Target, the 50S ribosomal protein L7/L12 from Bacillota: MKTGLEGALSMLGLARRGGRVVSGDRAVLAACKSGQAQVILLARDASENTRRRFREAAARAGVAVQEVGDKVRFGEALGQSPRAVVAVTHRGFAKAVVERLASQPAGRPGGGEESLESD

Starting binder, a nanobody: QVQLVESGGGLVQAGDSLRLSCAASGRTFSDVGMGWFRQALGKEREFVAVIFRRDFIIYYTDSVKGRFTISRDNAKNTVYLQMNSLKPEDTAVYYCARARGLGIDEAYKPEYYEYWGQGTQVTVSS

The two are predicted to dock like this:
Amino acid sequence: MKTGLEGALSMLGLARRGGRVVSGDRAVLAACKSGQAQVILLARDASENTRRRFREAAARAGVAVQEVGDKVRFGEALGQSPRAVVAVTHRGFAKAVVERLASQPAGRPGGGEESLESD
Amino acid sequence: QVQLVESGGGLVQAGDSLRLSCAASGRTFSDVGMGWFRQALGKEREFVAVIFRRDFIIYYTDSVKGRFTISRDNAKNTVYLQMNSLKPEDTAVYYCARARGLGIDEAYKPEYYEYWGQGTQVTVSS
Repeated sequence: MKTGLEGALSMLGLARRGGRVVSGDRAVLAACKSGQAQVILLARDASENTRRRFREAAARAGVAVQEVGDKVRFGEALGQSPRAVVAVTHRGFAKAVVERLASQPAGRPGGGEESLESD
Repeated sequence: QVQLVESGGGLVQAGDSLRLSCAASGRTFSDVGMGWFRQALGKEREFVAVIFRRDFIIYYTDSVKGRFTISRDNAKNTVYLQMNSLKPEDTAVYYCARARGLGIDEAYKPEYYEYWGQGTQVTVSS
């Protein structure tokens, strides 16, 4: 089982195939408003306006934000173009994603930056 | 305005258990996380544990893992810290804190918590 950022992105892809992920500004805001969002992932290269917007939306919804990865890696994990923001909408998948992020060898919570294997 | 009231502190012997409670007063209010911090005499306030409103997200500082358990009851607006196998180095004032908005990577930093209790003393004798 992969861990760290790579493991979390792999789990995100699995969650998306199960219909338990939404991505992009409109869908994530809707998931916050409806109570479906269980955790929000926010790309580290998202604009400051985007970061502020989604941190506020998450706060109103009682949902945690994890700033991690980047827009390109989120898009690749979901089979989509780059995405600044992603919500996991199922508690089980959300837990699995967060747990993999917490297993980063560099630190806690959220750990350090993940090195990709070039292979 | 939210007020946090800690209870359950006291003087115990090494190996004993204590259960801290932190009741939040006020109307329903969206929070993202509630945590416990502690401050030993002459030291900086340090992170102990956090539980998010989505309560599958829980973190502990390394020195308390396996001994302390944080939990919450959203209906009562209360968070608990069960402290087992207490050691003299756990001696500190324990503070409850609440964050309206909180990133997971911010949870161990006191500056991201807006509301704080007055603290409850825990003293563990050897």

Numbering is sequential along each chain rather than by an antibody scheme. The site centres on target residues Gly62 to Glu67, a loop running into a strand. It also takes in target Gln38, helical stretches around Arg55 and from Arg91 to Ala102, and a loop at Pro109. All three nanobody binding loops (CDR1 to CDR3) make contact.

All structures, and the effects of every swap, are inferred from computational predictions rather than measured. Each round modifies the reference, meaning the best design so far.

## Round 1

Binder Leu102, a CDR3 residue that grazes target Arg55, Ala64 and Val65, is swapped to His. Prediction places the variant far below the reference. No reliable binding pose emerges, but a bulky polar ring may suit this largely nonpolar spot poorly.

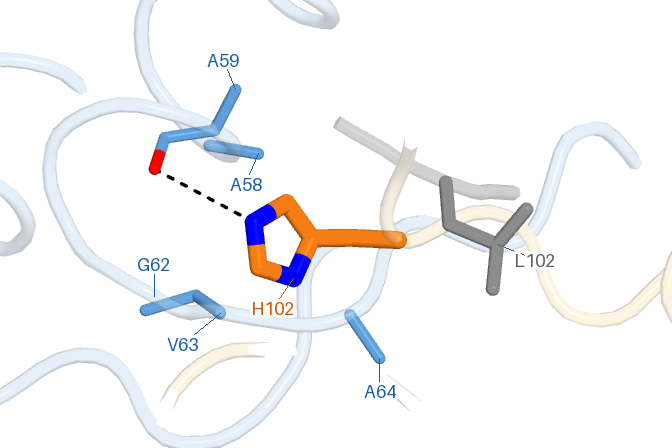
Binder Leu102 to His near target Ala58, Ala59 and Ala64, with the old side chain gray, the new one orange and target residues blue. Only one of the repeated predictions is pictured each time, with dashes for its possible hydrogen bonds; some don't hold up in repeat predictions, and the text doesn't count them.

## Round 2

The binder swaps are Arg53 to His and Glu106 to Trp. Arg53 brushes target Gly62, while Glu106 forms a salt bridge with target Arg55. With both in place, predicted binding is far weaker than for the reference. The pose is uncertain. Tryptophan cannot keep the charge pair, but either swap could be responsible.

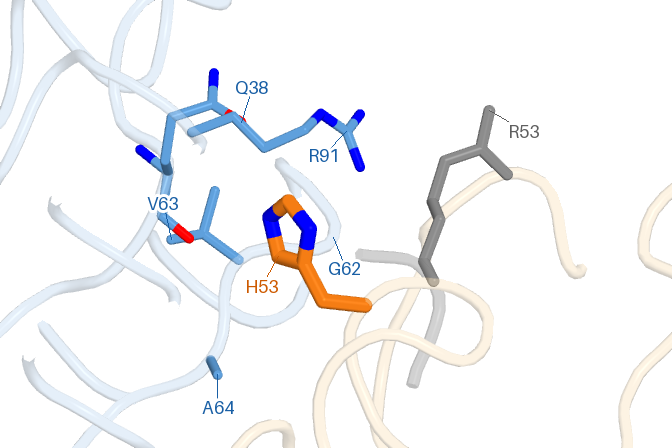
Binder Arg53 to His near target Gln38, Gly62 and Ala64.

## Round 3

Binder Phe52 to Leu accompanies Tyr108 to Phe. Phe52 rests against target Ala64, and Tyr108 against target Arg108 and Pro109. The variant shows a large loss of predicted affinity. Its contacts cannot be assigned, although removing the flat ring that covers target Ala64 is a plausible cost.

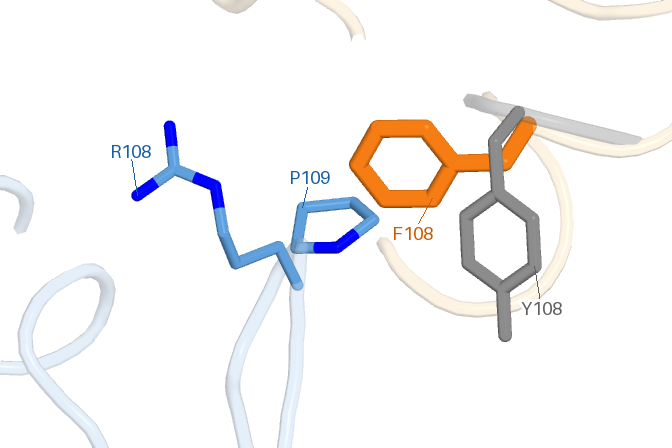
Binder Tyr108 to Phe, overlaid on the reference pose beside target Arg108 and Pro109.

## Round 4

Binder Val32 to Met alters a CDR1 residue nestled against target Ala59, Gly62, Val63 and Ala64. This nanobody is expected to bind far more loosely than the reference. It has no dependable pose. The close fit against mostly small target residues probably leaves little room for a longer side chain.

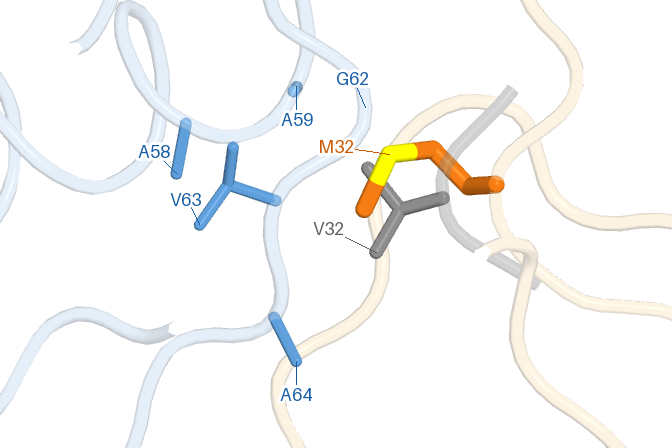
Binder Val32 to Met beside target Ala59, Gly62, Val63 and Ala64.

## Round 5

Binder Val32 to Tyr, at that same patch, is paired with Phe56 to Tyr. Phe56 lies against target Gln38, Arg91, Ala94 and Lys95. The pair is computed to rank far below the reference, and its placement is unresolved. Crowding at position 32 or burial of a new hydroxyl at position 56 could each contribute.

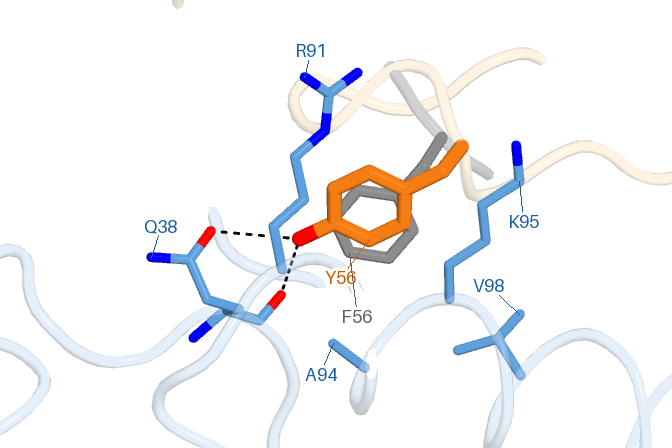
Binder Phe56 to Tyr among target Gln38, Arg91, Ala94 and Lys95.

## Round 6

Binder Val32 to Tyr now comes alone, replacing the valine beside target Ala59 and Gly62 to Ala64. With it in place, modelled binding is far weaker than for the reference, with no settled pose. This swap thus suffices for a large loss, leaving the effect of Phe56 to Tyr unknown. As with methionine, excess size is the likely problem.

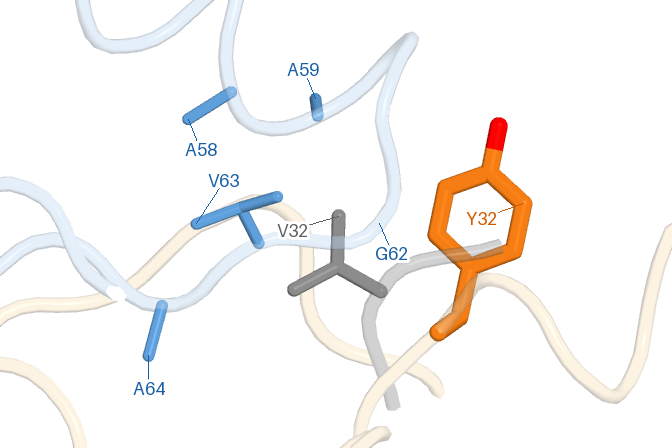
Binder Val32 to Tyr beside target Ala59, Gly62, Val63 and Ala64.

## Round 7

In binder CDR2, Arg53 to Thr joins Ile57 to Arg. Arg53 skims target Gly62, and Ile57 makes a hydrophobic contact with target Val98. Predicted affinity drops steeply. No trustworthy geometry results. Placing a charge against valine may be costly, but the swaps cannot be separated.

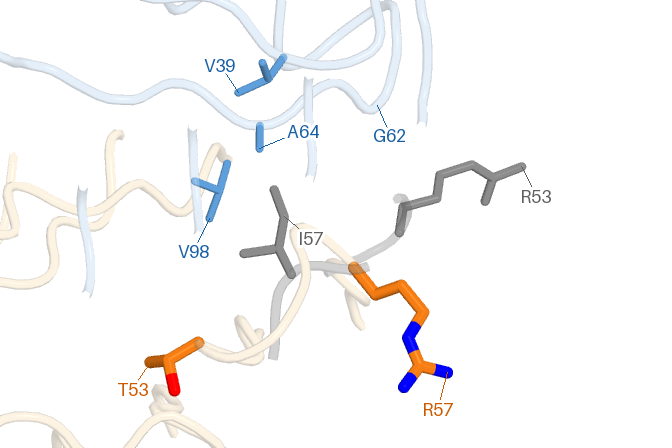
Binder Arg53 to Thr and Ile57 to Arg near target Gly62 and Val98.

## Round 8

Binder Leu102 to Ala shortens the side chain that lightly touches target Arg55, Ala64 and Val65. This nanobody is predicted to bind more tightly and becomes the reference.

The alanine sits against target Ala58, Ala59 and Val65 and forms a backbone hydrogen bond with Val65. Its small size probably lets CDR3 approach the strand more closely than leucine or histidine allows. Binder Asp105 gains a salt bridge with target Arg55, though it also nears the like-charged Glu67, and binder Ile104 loses contact with target Val98.

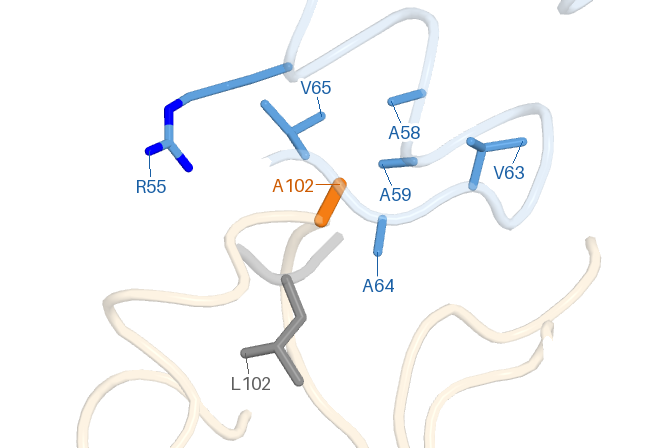
Binder Leu102 to Ala beside target Ala58, Ala59 and Val65.

## Round 9

The binder receives Asp55 to Glu and Tyr108 to Phe. Asp55 pairs with target Arg91, and Tyr108 leans on target Pro109. Prediction puts the variant about level with the reference, which is retained.

Glu55 keeps the salt bridge, and Phe108 touches target Arg108 and Pro109, so preserving the charge and the ring appears sufficient. This points toward Phe52 to Leu as the cost in round 3.

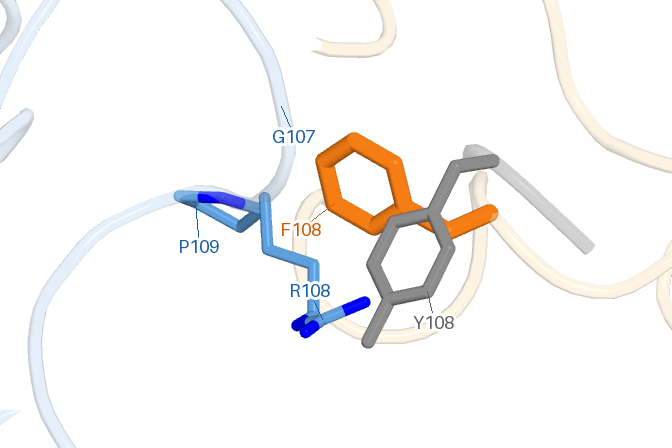
Binder Tyr108 to Phe beside target Gly107, Arg108 and Pro109.

## Round 10

Binder Phe52 to Leu returns with Gly103 to Ala. Phe52 covers target Ala64, while Gly103 scarcely reaches target Arg55 and Val65. With both in place, computed binding is far weaker than for the reference, and the pose is indeterminate. Both variants carrying Leu52 fare badly, suggesting that the ring matters, although neither isolates it.

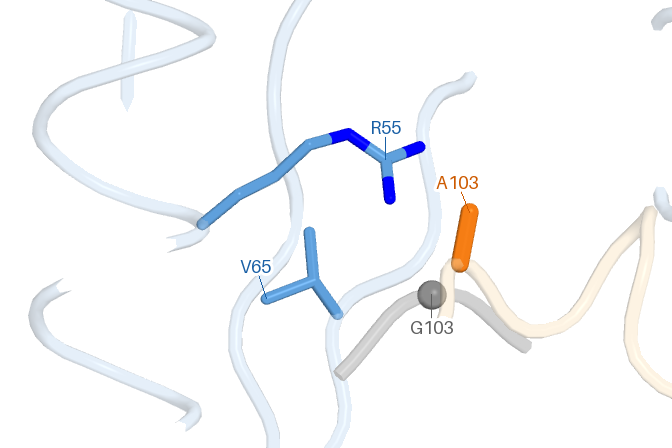
Binder Gly103 to Ala, overlaid on the reference pose beside target Arg55 and Val65.

## Round 11

Binder Gly103 to Leu is combined with Lys109 to Arg. The glycine grazes target Arg55 and Val65, and the lysine has no consistent target contact. The variant gains predicted affinity, and both swaps enter the reference.

Leu103 fits against target Arg55, Val65 and Glu67, probably filling space that glycine leaves empty. Arg109 finds no steady partner, making leucine the likelier, though unproven, contributor. Binder Asp105 exchanges its salt bridge with target Arg55 and its proximity to Glu67 for a hydrogen bond with Gln66.

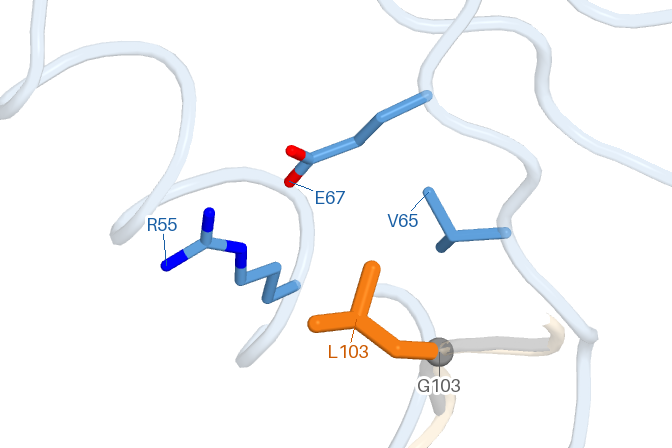
Binder Gly103 to Leu among target Arg55, Val65 and Glu67.

## Round 12

The binder swaps are Tyr59 to Phe and Leu103 to Phe. Tyr59 currently contacts target Arg108 and Pro109, and Leu103 contacts target Arg55, Val65 and Glu67. This nanobody is expected to bind much like the reference, and neither swap is kept.

The pose shifts, with Phe59 meeting target Val98 and Ala102, and Phe103 meeting target Leu42, Arg51, Arg55 and Val65. Binder Glu106 gains a salt bridge with target Arg55, while binder Ile57 and Tyr108 lose packing. These changes may cancel out.

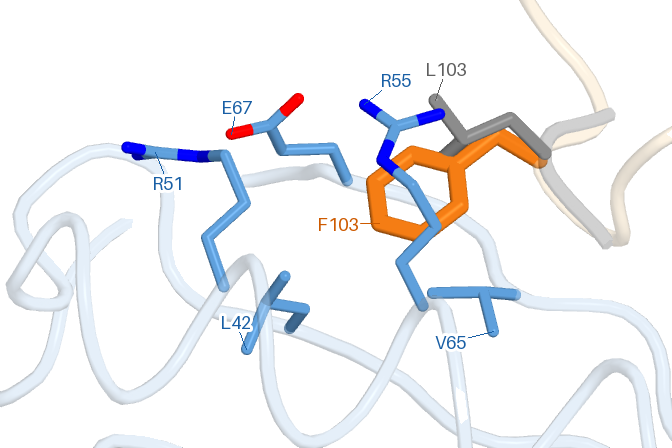
Binder Leu103 to Phe near target Leu42, Arg51, Arg55 and Val65.

## Round 13

Binder Tyr59 to Gly and Leu103 to Asp replace the same side chains, which lie by target Pro109 and Val65 respectively. Prediction ranks the pair far below the reference, without a credible pose. Aspartate may be repelled by target Glu67, and glycine removes an aromatic contact, so either could hurt.

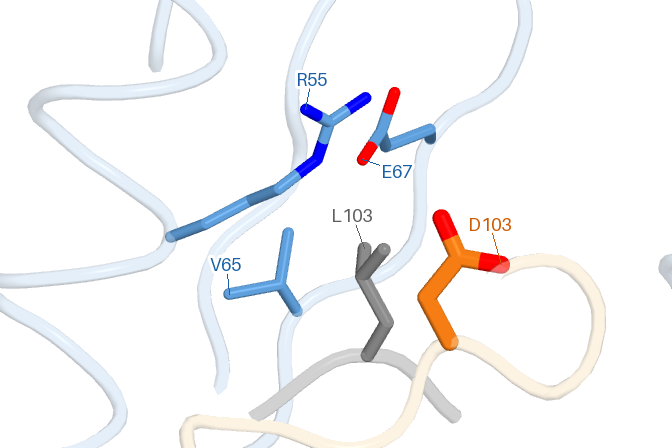
Binder Leu103 to Asp near target Arg55, Val65 and Glu67.

## Round 14

Binder Phe56 to Asp comes with Asp105 to Lys. Phe56 occupies the patch of target Gln38, Arg91, Ala94 and Lys95, and Asp105 hydrogen bonds to target Gln66. With these in place, predicted binding is far weaker than for the reference. The new contacts are unknown. Nearby positive charges may not compensate for the lost ring, and the lysine could also contribute.

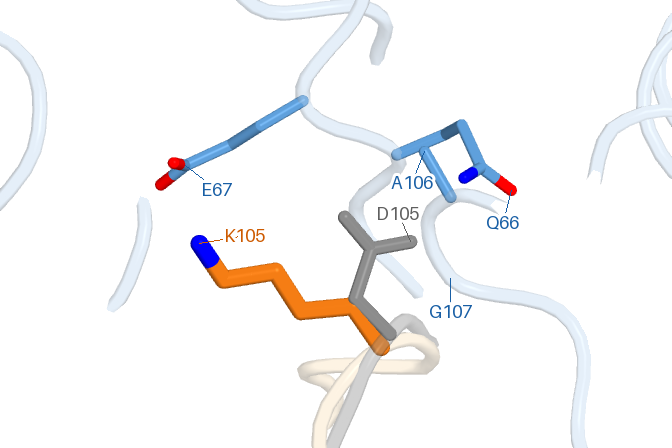
Binder Asp105 to Lys, overlaid on the reference pose near target Gln66 and Glu67.

## Round 15

Binder Arg54 to Lys is paired with Tyr108 to Phe. Arg54 lies against target Gln38, hydrogen bonding to it and to the Ala37 backbone, while Tyr108 touches target Pro109. The variant shows a gain in predicted affinity and becomes the reference.

Lys54 keeps the packing but loses the hydrogen bonds, and Phe108 stays on the proline. These contacts do not explain the gain.

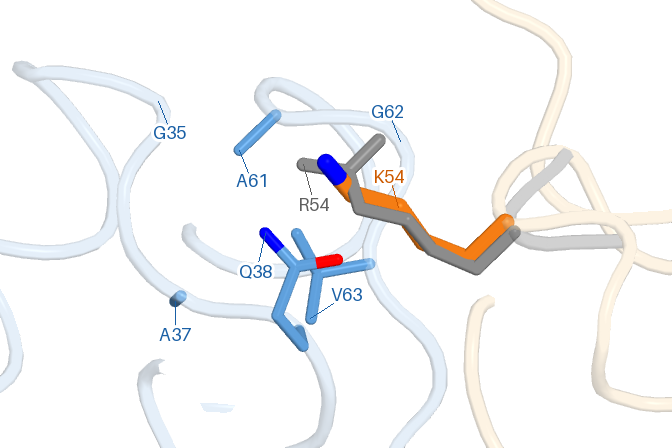
Binder Arg54 to Lys near target Ala37 and Gln38.

## The resulting design

The best design carries Arg54 to Lys, Leu102 to Ala, Gly103 to Leu, Tyr108 to Phe and Lys109 to Arg. It has a confidently modelled interface and is predicted to bind far better than the starting nanobody.

Final sequence: QVQLVESGGGLVQAGDSLRLSCAASGRTFSDVGMGWFRQALGKEREFVAVIFRKDFIIYYTDSVKGRFTISRDNAKNTVYLQMNSLKPEDTAVYYCARARGALIDEAFRPEYYEYWGQGTQVTVSS

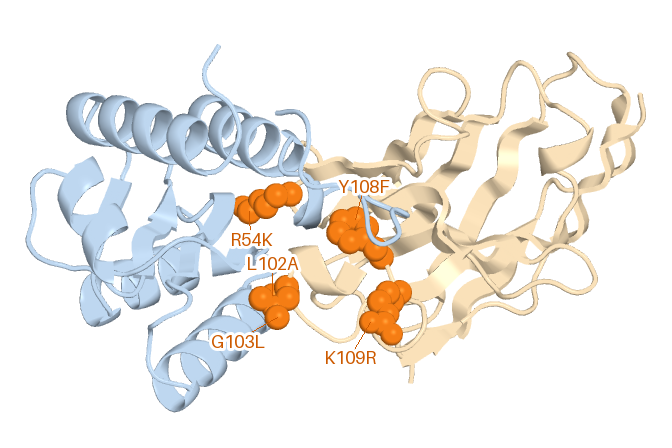
The final complex, with the target pale blue, the binder pale orange and the changed side chains as orange spheres.

The predictions favor a CDR3 that lies close along the target strand, with the backbones of binder residues 102 and 104 bonded to target Val65. This goes with a small residue at binder position 102 and a sizeable hydrophobic one at 103.

Around that core, the favored binders keep a compact valine at 32, aromatic rings at 52 and 56, a hydrophobic residue at 57 and an acid at 55 facing target Arg91. Either Tyr or Phe serves at 59 and 108. Most of these preferences rest on paired swaps.

The clearest things to avoid are larger side chains at binder position 32 and histidine at 102. Less certainly, the predictions disfavor removing the rings at 52 or 56 and placing a charge at 57 or 103.